Q: The target is glycine cleavage system H protein: MIPEDLKYTREHEWLRMEDDLAVVGITDYAQRELGDVVFVDLPAVGSTVQQGEIFGSIDSVKTASDLYSPISGEVVEINSALADDPALVNTDPYGKGWMIKVRPRDESELDNLLTPQEYREYVREE

The starting minibinder has 65 residues: SRSKAEELRRLRRIYELWLKRLKAAYPGDVENYEDIDPEDLSGSFNERQYRIFLRIKEAIEELEQ

Predicted structure:
């Protein structure tokens, strides 16, 4: 499942613009590859993130992976529900499984991200 | 790629987090949380999460062999 209203990274993060904030999570493809998610390590509210750099990490039973930010800016909110229920990343990756909200420094960075069609092609070739 | 020692440290940290949640969800005293009835769990900790807890423990035991 690849929603048409999002932008994507090659590391399988998604970005949805909601007003002036970028909401970030991982794709349905990524959560399927990880298996059961058991821990998510997210940055502090008020910290800054940079496009293409690590913002956190995610652990499943079988592996761990770094999380890469699709956009530069200030972290204004994190999904605190993931501390108690990290399986939301598996069950609702595009909704309740969201991870951080970023106030973008430069919205032109969206042009560096994959469109849904480009991401669909990328994942199919993997 | 992680060494066996690094993977054990990762899983043990995760295990301790999940054990804490399980203890909070189970009202009784038990010596072995592997032998509880998941129907006795309360709150947001359910049977699916109990199965994940057991998988974490199994993964640790397999690496220790």
């Amino acid at each position: 499942m690849i929603p048409e209203d999002l932008k994507y990274t090659r590391e399988h993060e998604w970005l949805r613009m909601e007003d002036d904030l970028a909401v970030v999570g991982i794709t349905d493809y990524a959560q399927r590859e990880l298996g059961d998610v058991v821990f998510v390590d997210l940055p502090a509210v008020g910290s800054t993130v940079q496009q293409g750099e690590i913002f956190g990490s995610i652990d499943s039973v079988k592996t761990a992976s770094d999380l890469y930010s699709p956009i530069s800016g200030e972290v204004v909110e994190i999904n605190s529900a993931l501390a108690d229920d990290p399986a939301l990343v598996n069950t609702d990756p595009y909704g309740k499984g969201w991870m951080i909200k970023v106030r973008p420094r430069d919205e032109s960075e969206l042009d560096n991200l994959l469109t849904p069609q480009e991401y669909r092609e990328y994942v199919r070739e993997e | 790629s992680r060494s066996k020692a690094e993977e054990l440290r990762r899983l043990r940290r995760i295990y301790e987090l999940w054990l804490k949640r399980l203890k909070a969800a189970y009202p009784g005293d038990v010596e072995n949380y592997e032998d509880i009835d998941p129907e006795d769990l309360s709150g947001s900790f359910n049977e699916r999460q109990y199965r994940i807890f057991l998988r974490i423990k199994e993964a640790i035991e397999e690496l220790e062999q």

Where do they meet?

A: The binder's first helix lies against target strand residues V38, F39 and D59 and the loop from V61 to T63. Its second helix faces target D36, in another loop. These structures and all effects on binding are a model's predictions, presumably reasonable but not measured.

Q: What does R21F do?

A: Binder R21, in the first helix, only grazes target A83 and D84. The change is predicted to impair binding, so the parent sequence, the best design so far, stays. The mutant cannot be placed reliably on the target, leaving the cause unclear.

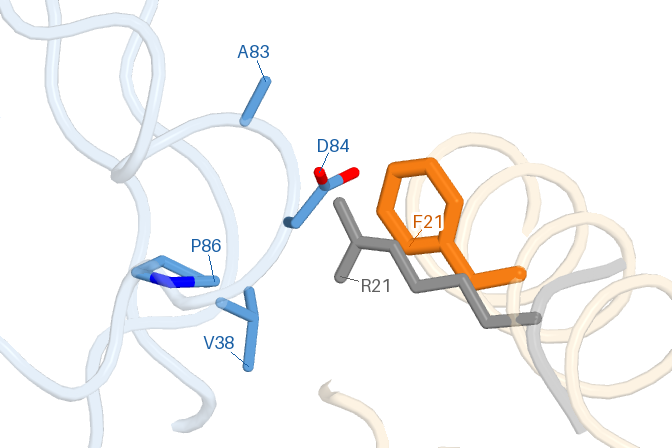
R21F near target V38, A83, D84 and P86, with the old side chain gray, the new one orange and target residues blue. The close-ups each come from a single predicted structure, whose polar contacts are dashed; only those that persist from model to model count as bonds in the text.

Q: How about W18Y with D29E?

A: In the binder's first helix, W18 rests on target V38 and hydrogen-bonds to its backbone, while loop residue D29 has no lasting contact. Predicted binding is impaired, and both changes are dropped. No dependable bound arrangement emerges, and this mutant cannot separate their effects.

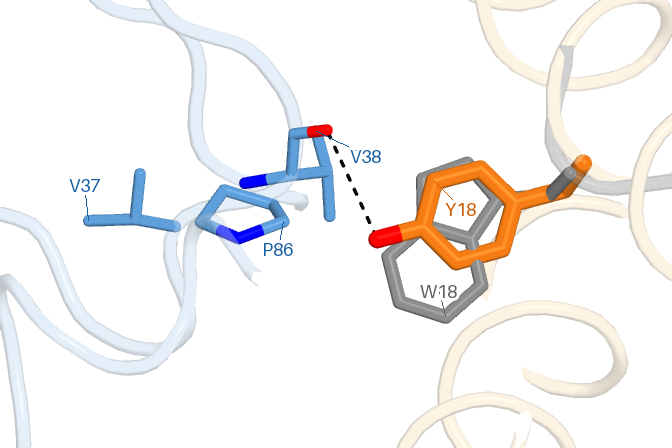
W18Y beside target V37, V38 and P86.

Q: And W18Y with L17M?

A: Binder L17 lies against target F39, next to W18 on target V38. This pair is also predicted to impair binding and is discarded. Its placement is uncertain, perhaps because neighboring hydrophobic contacts are disturbed together.

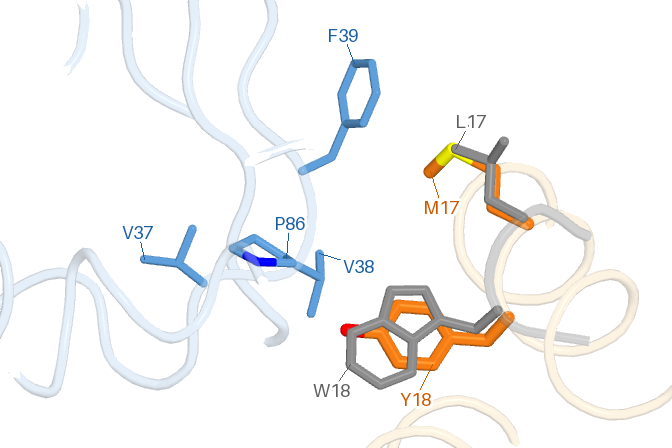
W18Y and L17M with target V37, V38, F39 and P86.

Q: What happens with R2F?

A: R2, in the binder's opening loop, just brushes target A64. The change is predicted to improve binding and enters the parent sequence. F2 settles against A64, whose methyl group probably suits a nonpolar ring better than a charged side chain. Elsewhere, binder R21 now presses on target D84, and binder I56 on target V38.

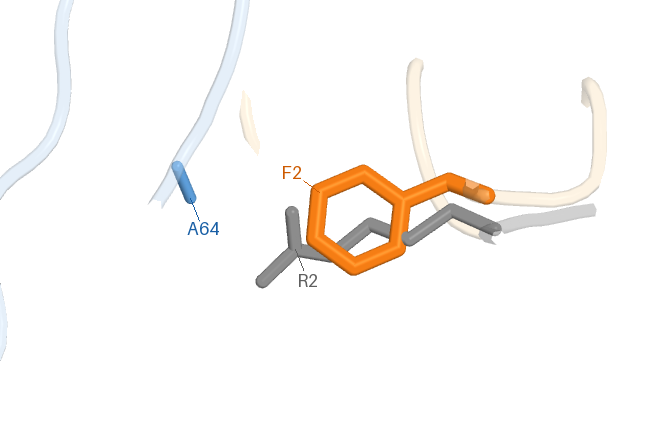
R2F next to target A64.

Q: What about F2W, I14A, R21M and R48Y together?

A: Binder F2 touches target A64, and I14, in the first helix, touches target V38 and D59. R21 leans on target D84 and hydrogen-bonds to its backbone, while R48, in the second helix, skims target D36, A87, N90 and T91. Predicted binding is essentially unchanged, so the parent sequence stands.

W2 still meets target A64, M21 meets target D84 and P86, and Y48 lies on target A87 and T91. However, A14 retains only target V38, and binder L17 leaves target F39. Gains and losses may cancel.

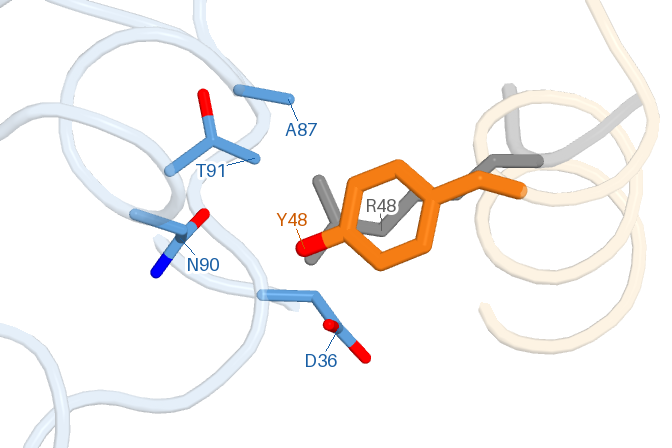
R48Y among target D36, A87, N90 and T91.

Q: What does W18Y do alone?

A: Binder W18 still has its packing and backbone hydrogen bond with target V38. Replacing it is predicted to impair binding severely, and it stays. The mutant has no convincing placement, suggesting that this parent sequence depends on the larger ring.

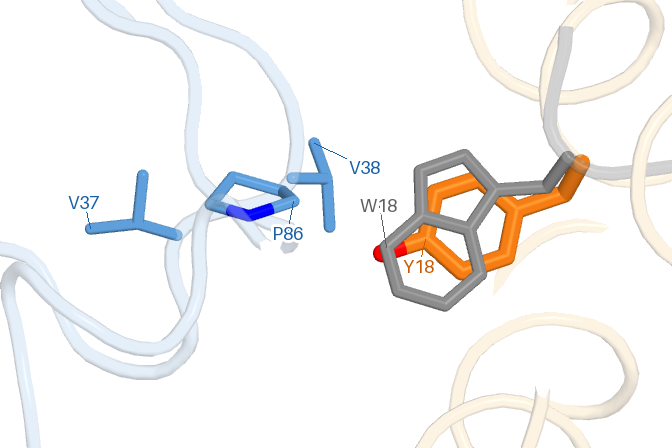
W18Y with target V37, V38 and P86.

Q: And E7Q, W18Y, F45K and R55E?

A: In the binder's first helix, E7 scarcely reaches target V61 and K62, and W18 sits on target V38. In the second, F45 has no steady partner and R55 forms a salt bridge with target D36. The combination is predicted to improve binding, and all four changes carry forward.

Q7 hydrogen-bonds to the backbone of target K62, and Y18 to that of target V38. K45 meets target D84, while E55 lies against target V61 and D36 despite sharing the aspartate's charge. Binder F2, R10 and L11 gain packing with target T63, A64 and V61 respectively, though R21 loses target D84. No single change can take the credit, but the added contacts may be why Y18 is now tolerated.

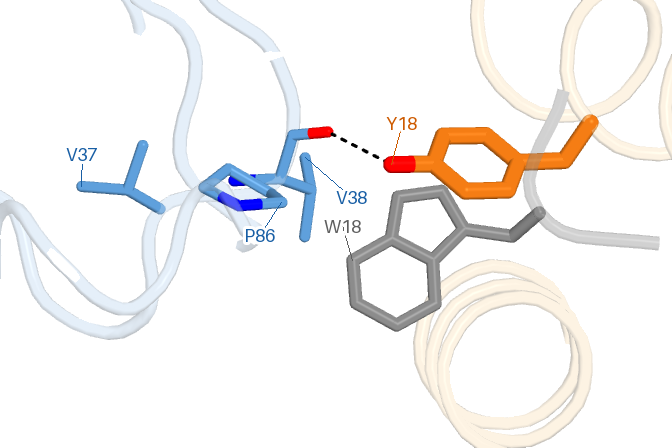
W18Y in the combined mutant, near target V37, V38 and P86.

Q: How does F2Y fare?

A: Binder F2 now covers target T63 and A64. Adding the hydroxyl is predicted to impair binding, so F2 remains. Y2 keeps A64 but loses T63, possibly because the polar tip alters how the ring sits.

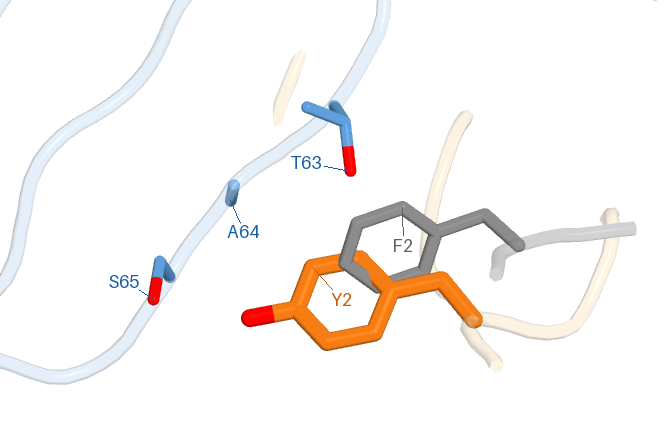
F2Y beside target T63, A64 and S65.

Q: What about Q7N, L41F, R48N and Q49N?

A: Binder Q7 hydrogen-bonds to the backbone of target K62, and loop residue L41 has no regular contact. In the second helix, R48 forms a salt bridge with target D85, and Q49 bonds to the backbone of target D84. Together the changes are predicted to impair binding, and none is kept.

N7, F41 and N49 make no steady contact, and N48 only grazes target A87. The binder shifts, with R21 replacing Y18 as the partner of target V38's backbone, and K45 leaving target D84. The asparagines may simply be too short, though their individual effects are unknown.

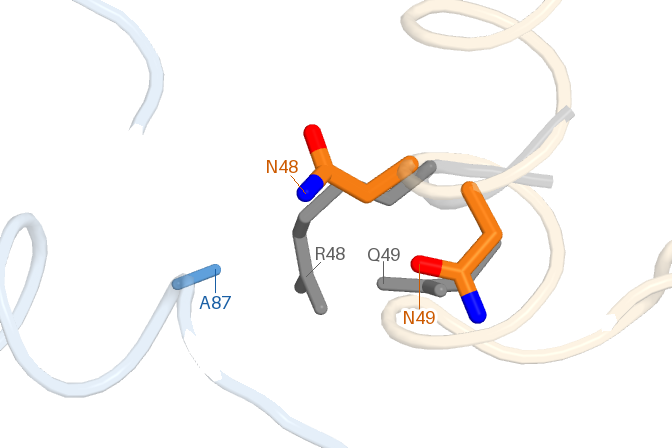
R48N and Q49N near target A87, with the old binder laid onto the new pose.

Q: And K45A with Q49K?

A: Both binder residues engage target D84, K45 by packing and Q49 through a backbone hydrogen bond. Binding is predicted to be impaired, leaving the parent sequence as it is. K49 forms a salt bridge with D84, but A45 loses contact. The new charge pair apparently cannot replace what is lost.

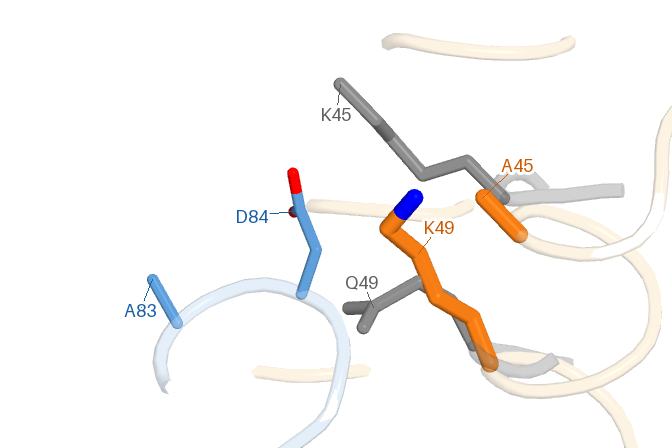
Q49K and K45A with target A83 and D84.

Q: What do I14Y and R21W do?

A: Binder I14 rests on target V38 and D59, and R21 now hydrogen-bonds to the backbone of target A83. This mutant is predicted to improve binding and becomes the parent sequence.

Y14 spans target V38, F39 and D59 and hydrogen-bonds to D59, while W21 covers target A83, D84 and P86. Binder Q7 gains a backbone bond to target V61, and Y18 and K45 gain packing with target V38 and D85 respectively. Binder R10 gives up its bond to target T63 and its contact with A64, and L17 leaves target F39. Tyrosine plausibly suits a hydrophobic patch edged by an acid, and tryptophan suits proline's ring, but neither change is isolated here.

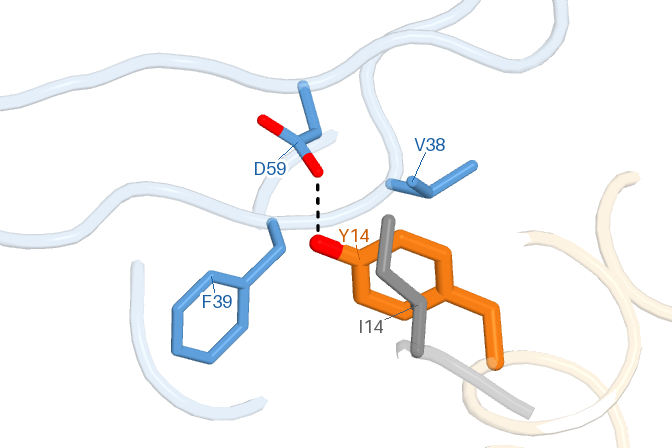
I14Y against target V38, F39 and D59.

Q: What is the effect of E55T?

A: Binder E55 touches target V61 and D36, close to the latter's negative charge. The change is predicted to impair binding sharply, so E55 stays. Although the like charge is gone, no reliable pose remains. Since arginine also serves here in earlier designs, length or helix preference may matter, and short, branched threonine offers little of either.

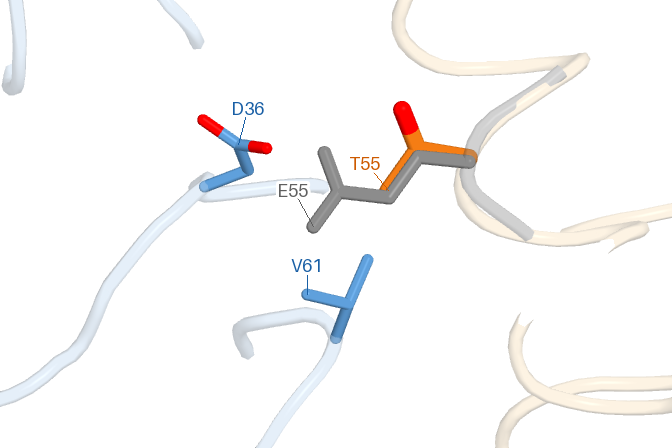
E55T near target D36 and V61.

Q: And K45P?

A: Binder K45 lies along target D84 and D85, forming a salt bridge with D84. Predicted binding is greatly impaired, and lysine is retained. P45 has no steady contact, binder W21 loses target A83 and D84, and Q7 loses its bond to target V61. Proline removes the charge and may also distort the second helix, which could explain the distant losses.

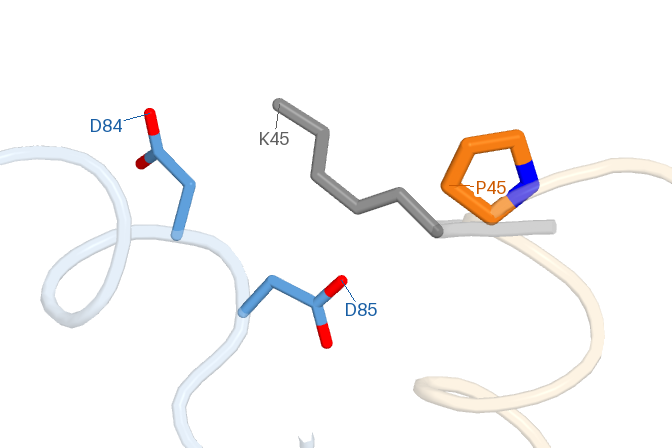
K45P beside target D84 and D85.

Q: What happens with Y14V?

A: Binder Y14 covers target V38, F39 and D59, with a hydrogen bond to D59. Valine is predicted to impair binding substantially and is not adopted. V14 still touches F39 and D59 but loses V38 and the hydrogen bond. The binder shifts: R10 and L17 regain target A64 and F39 respectively, but F2 leaves target T63 and R10 loses its backbone bonds to target S60 and V61. Tyrosine probably holds this parent sequence in position, although an earlier combination tolerates alanine here.

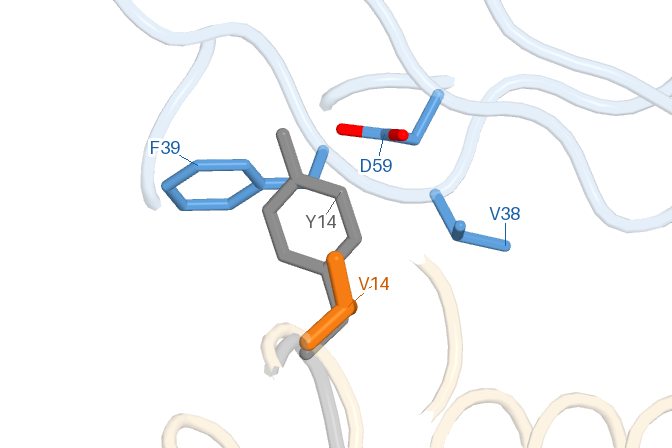
Y14V with target V38, F39 and D59, the old binder laid onto the new pose.

Q: And Y14R?

A: This replaces the same ring over target V38, F39 and D59. It too is predicted to impair binding heavily, so Y14 remains. There is no trustworthy pose to inspect. Arginine could in principle pair with D59, but may fit the hydrophobic neighbors poorly or repel binder R10.

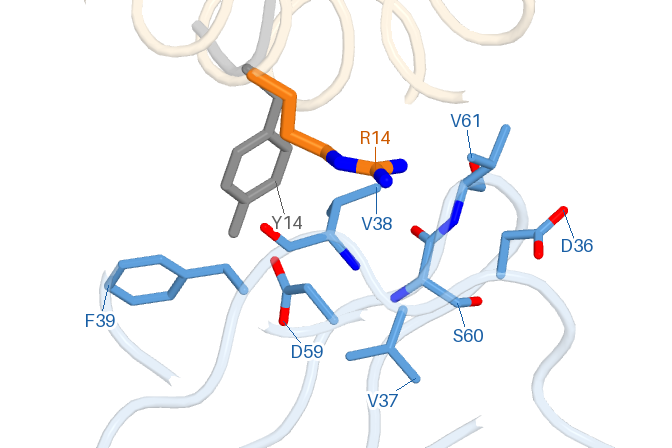
Y14R laid onto the earlier design's pose, near target residues including V38, F39 and D59.

Q: What about R10Y?

A: Binder R10, in the first helix, forms a salt bridge with target D59 and hydrogen-bonds to the backbone of target S60 and V61. The change is predicted to impair binding severely and is dropped. The mutant finds no clear position, probably because tyrosine cannot supply arginine's charge and multiple hydrogen-bond donors.

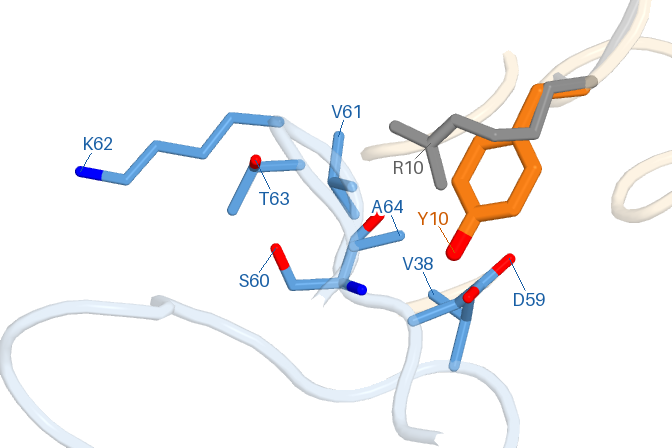
R10Y laid onto the earlier design's pose, near target residues including D59, S60 and V61.

Q: Which design is best overall?

A: The one carrying R2F, E7Q, I14Y, W18Y, R21W, F45K and R55E, which is predicted to bind far better than the start: SFSKAEQLRRLRRYYELYLKWLKAAYPGDVENYEDIDPEDLSGSKNERQYRIFLEIKEAIEELEQ

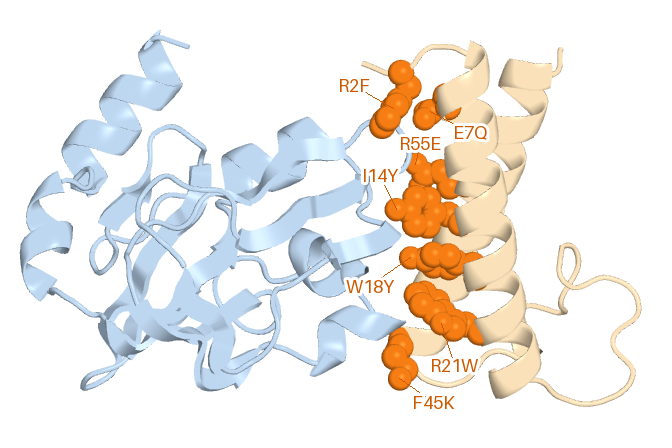
The final complex, with the target pale blue, the binder pale orange and side chains that differ from the start as orange spheres.

Q: What does this target want from a binder?

A: The predictions favor a first helix with arginine at position 10, for target D59 and the adjoining backbone, and tyrosine at 14, for target V38, F39 and D59. Phenylalanine at binder position 2 suits target T63 and A64. Binder Q7 and Y18 add backbone hydrogen bonds and W21 covers target P86, though these three are favored only in combinations.

On the second helix, the predictions favor long polar side chains: K45, R48 and Q49 for target D84 and D85, and E55 against target D36 and V61. Nonpolar I52 and I56 cover target V38.

They argue against shortening those polar side chains, placing proline at 45, adding a hydroxyl to F2, or replacing R10 or Y14. Context matters too, since W18Y alone is predicted to impair binding greatly, yet it belongs to the best design.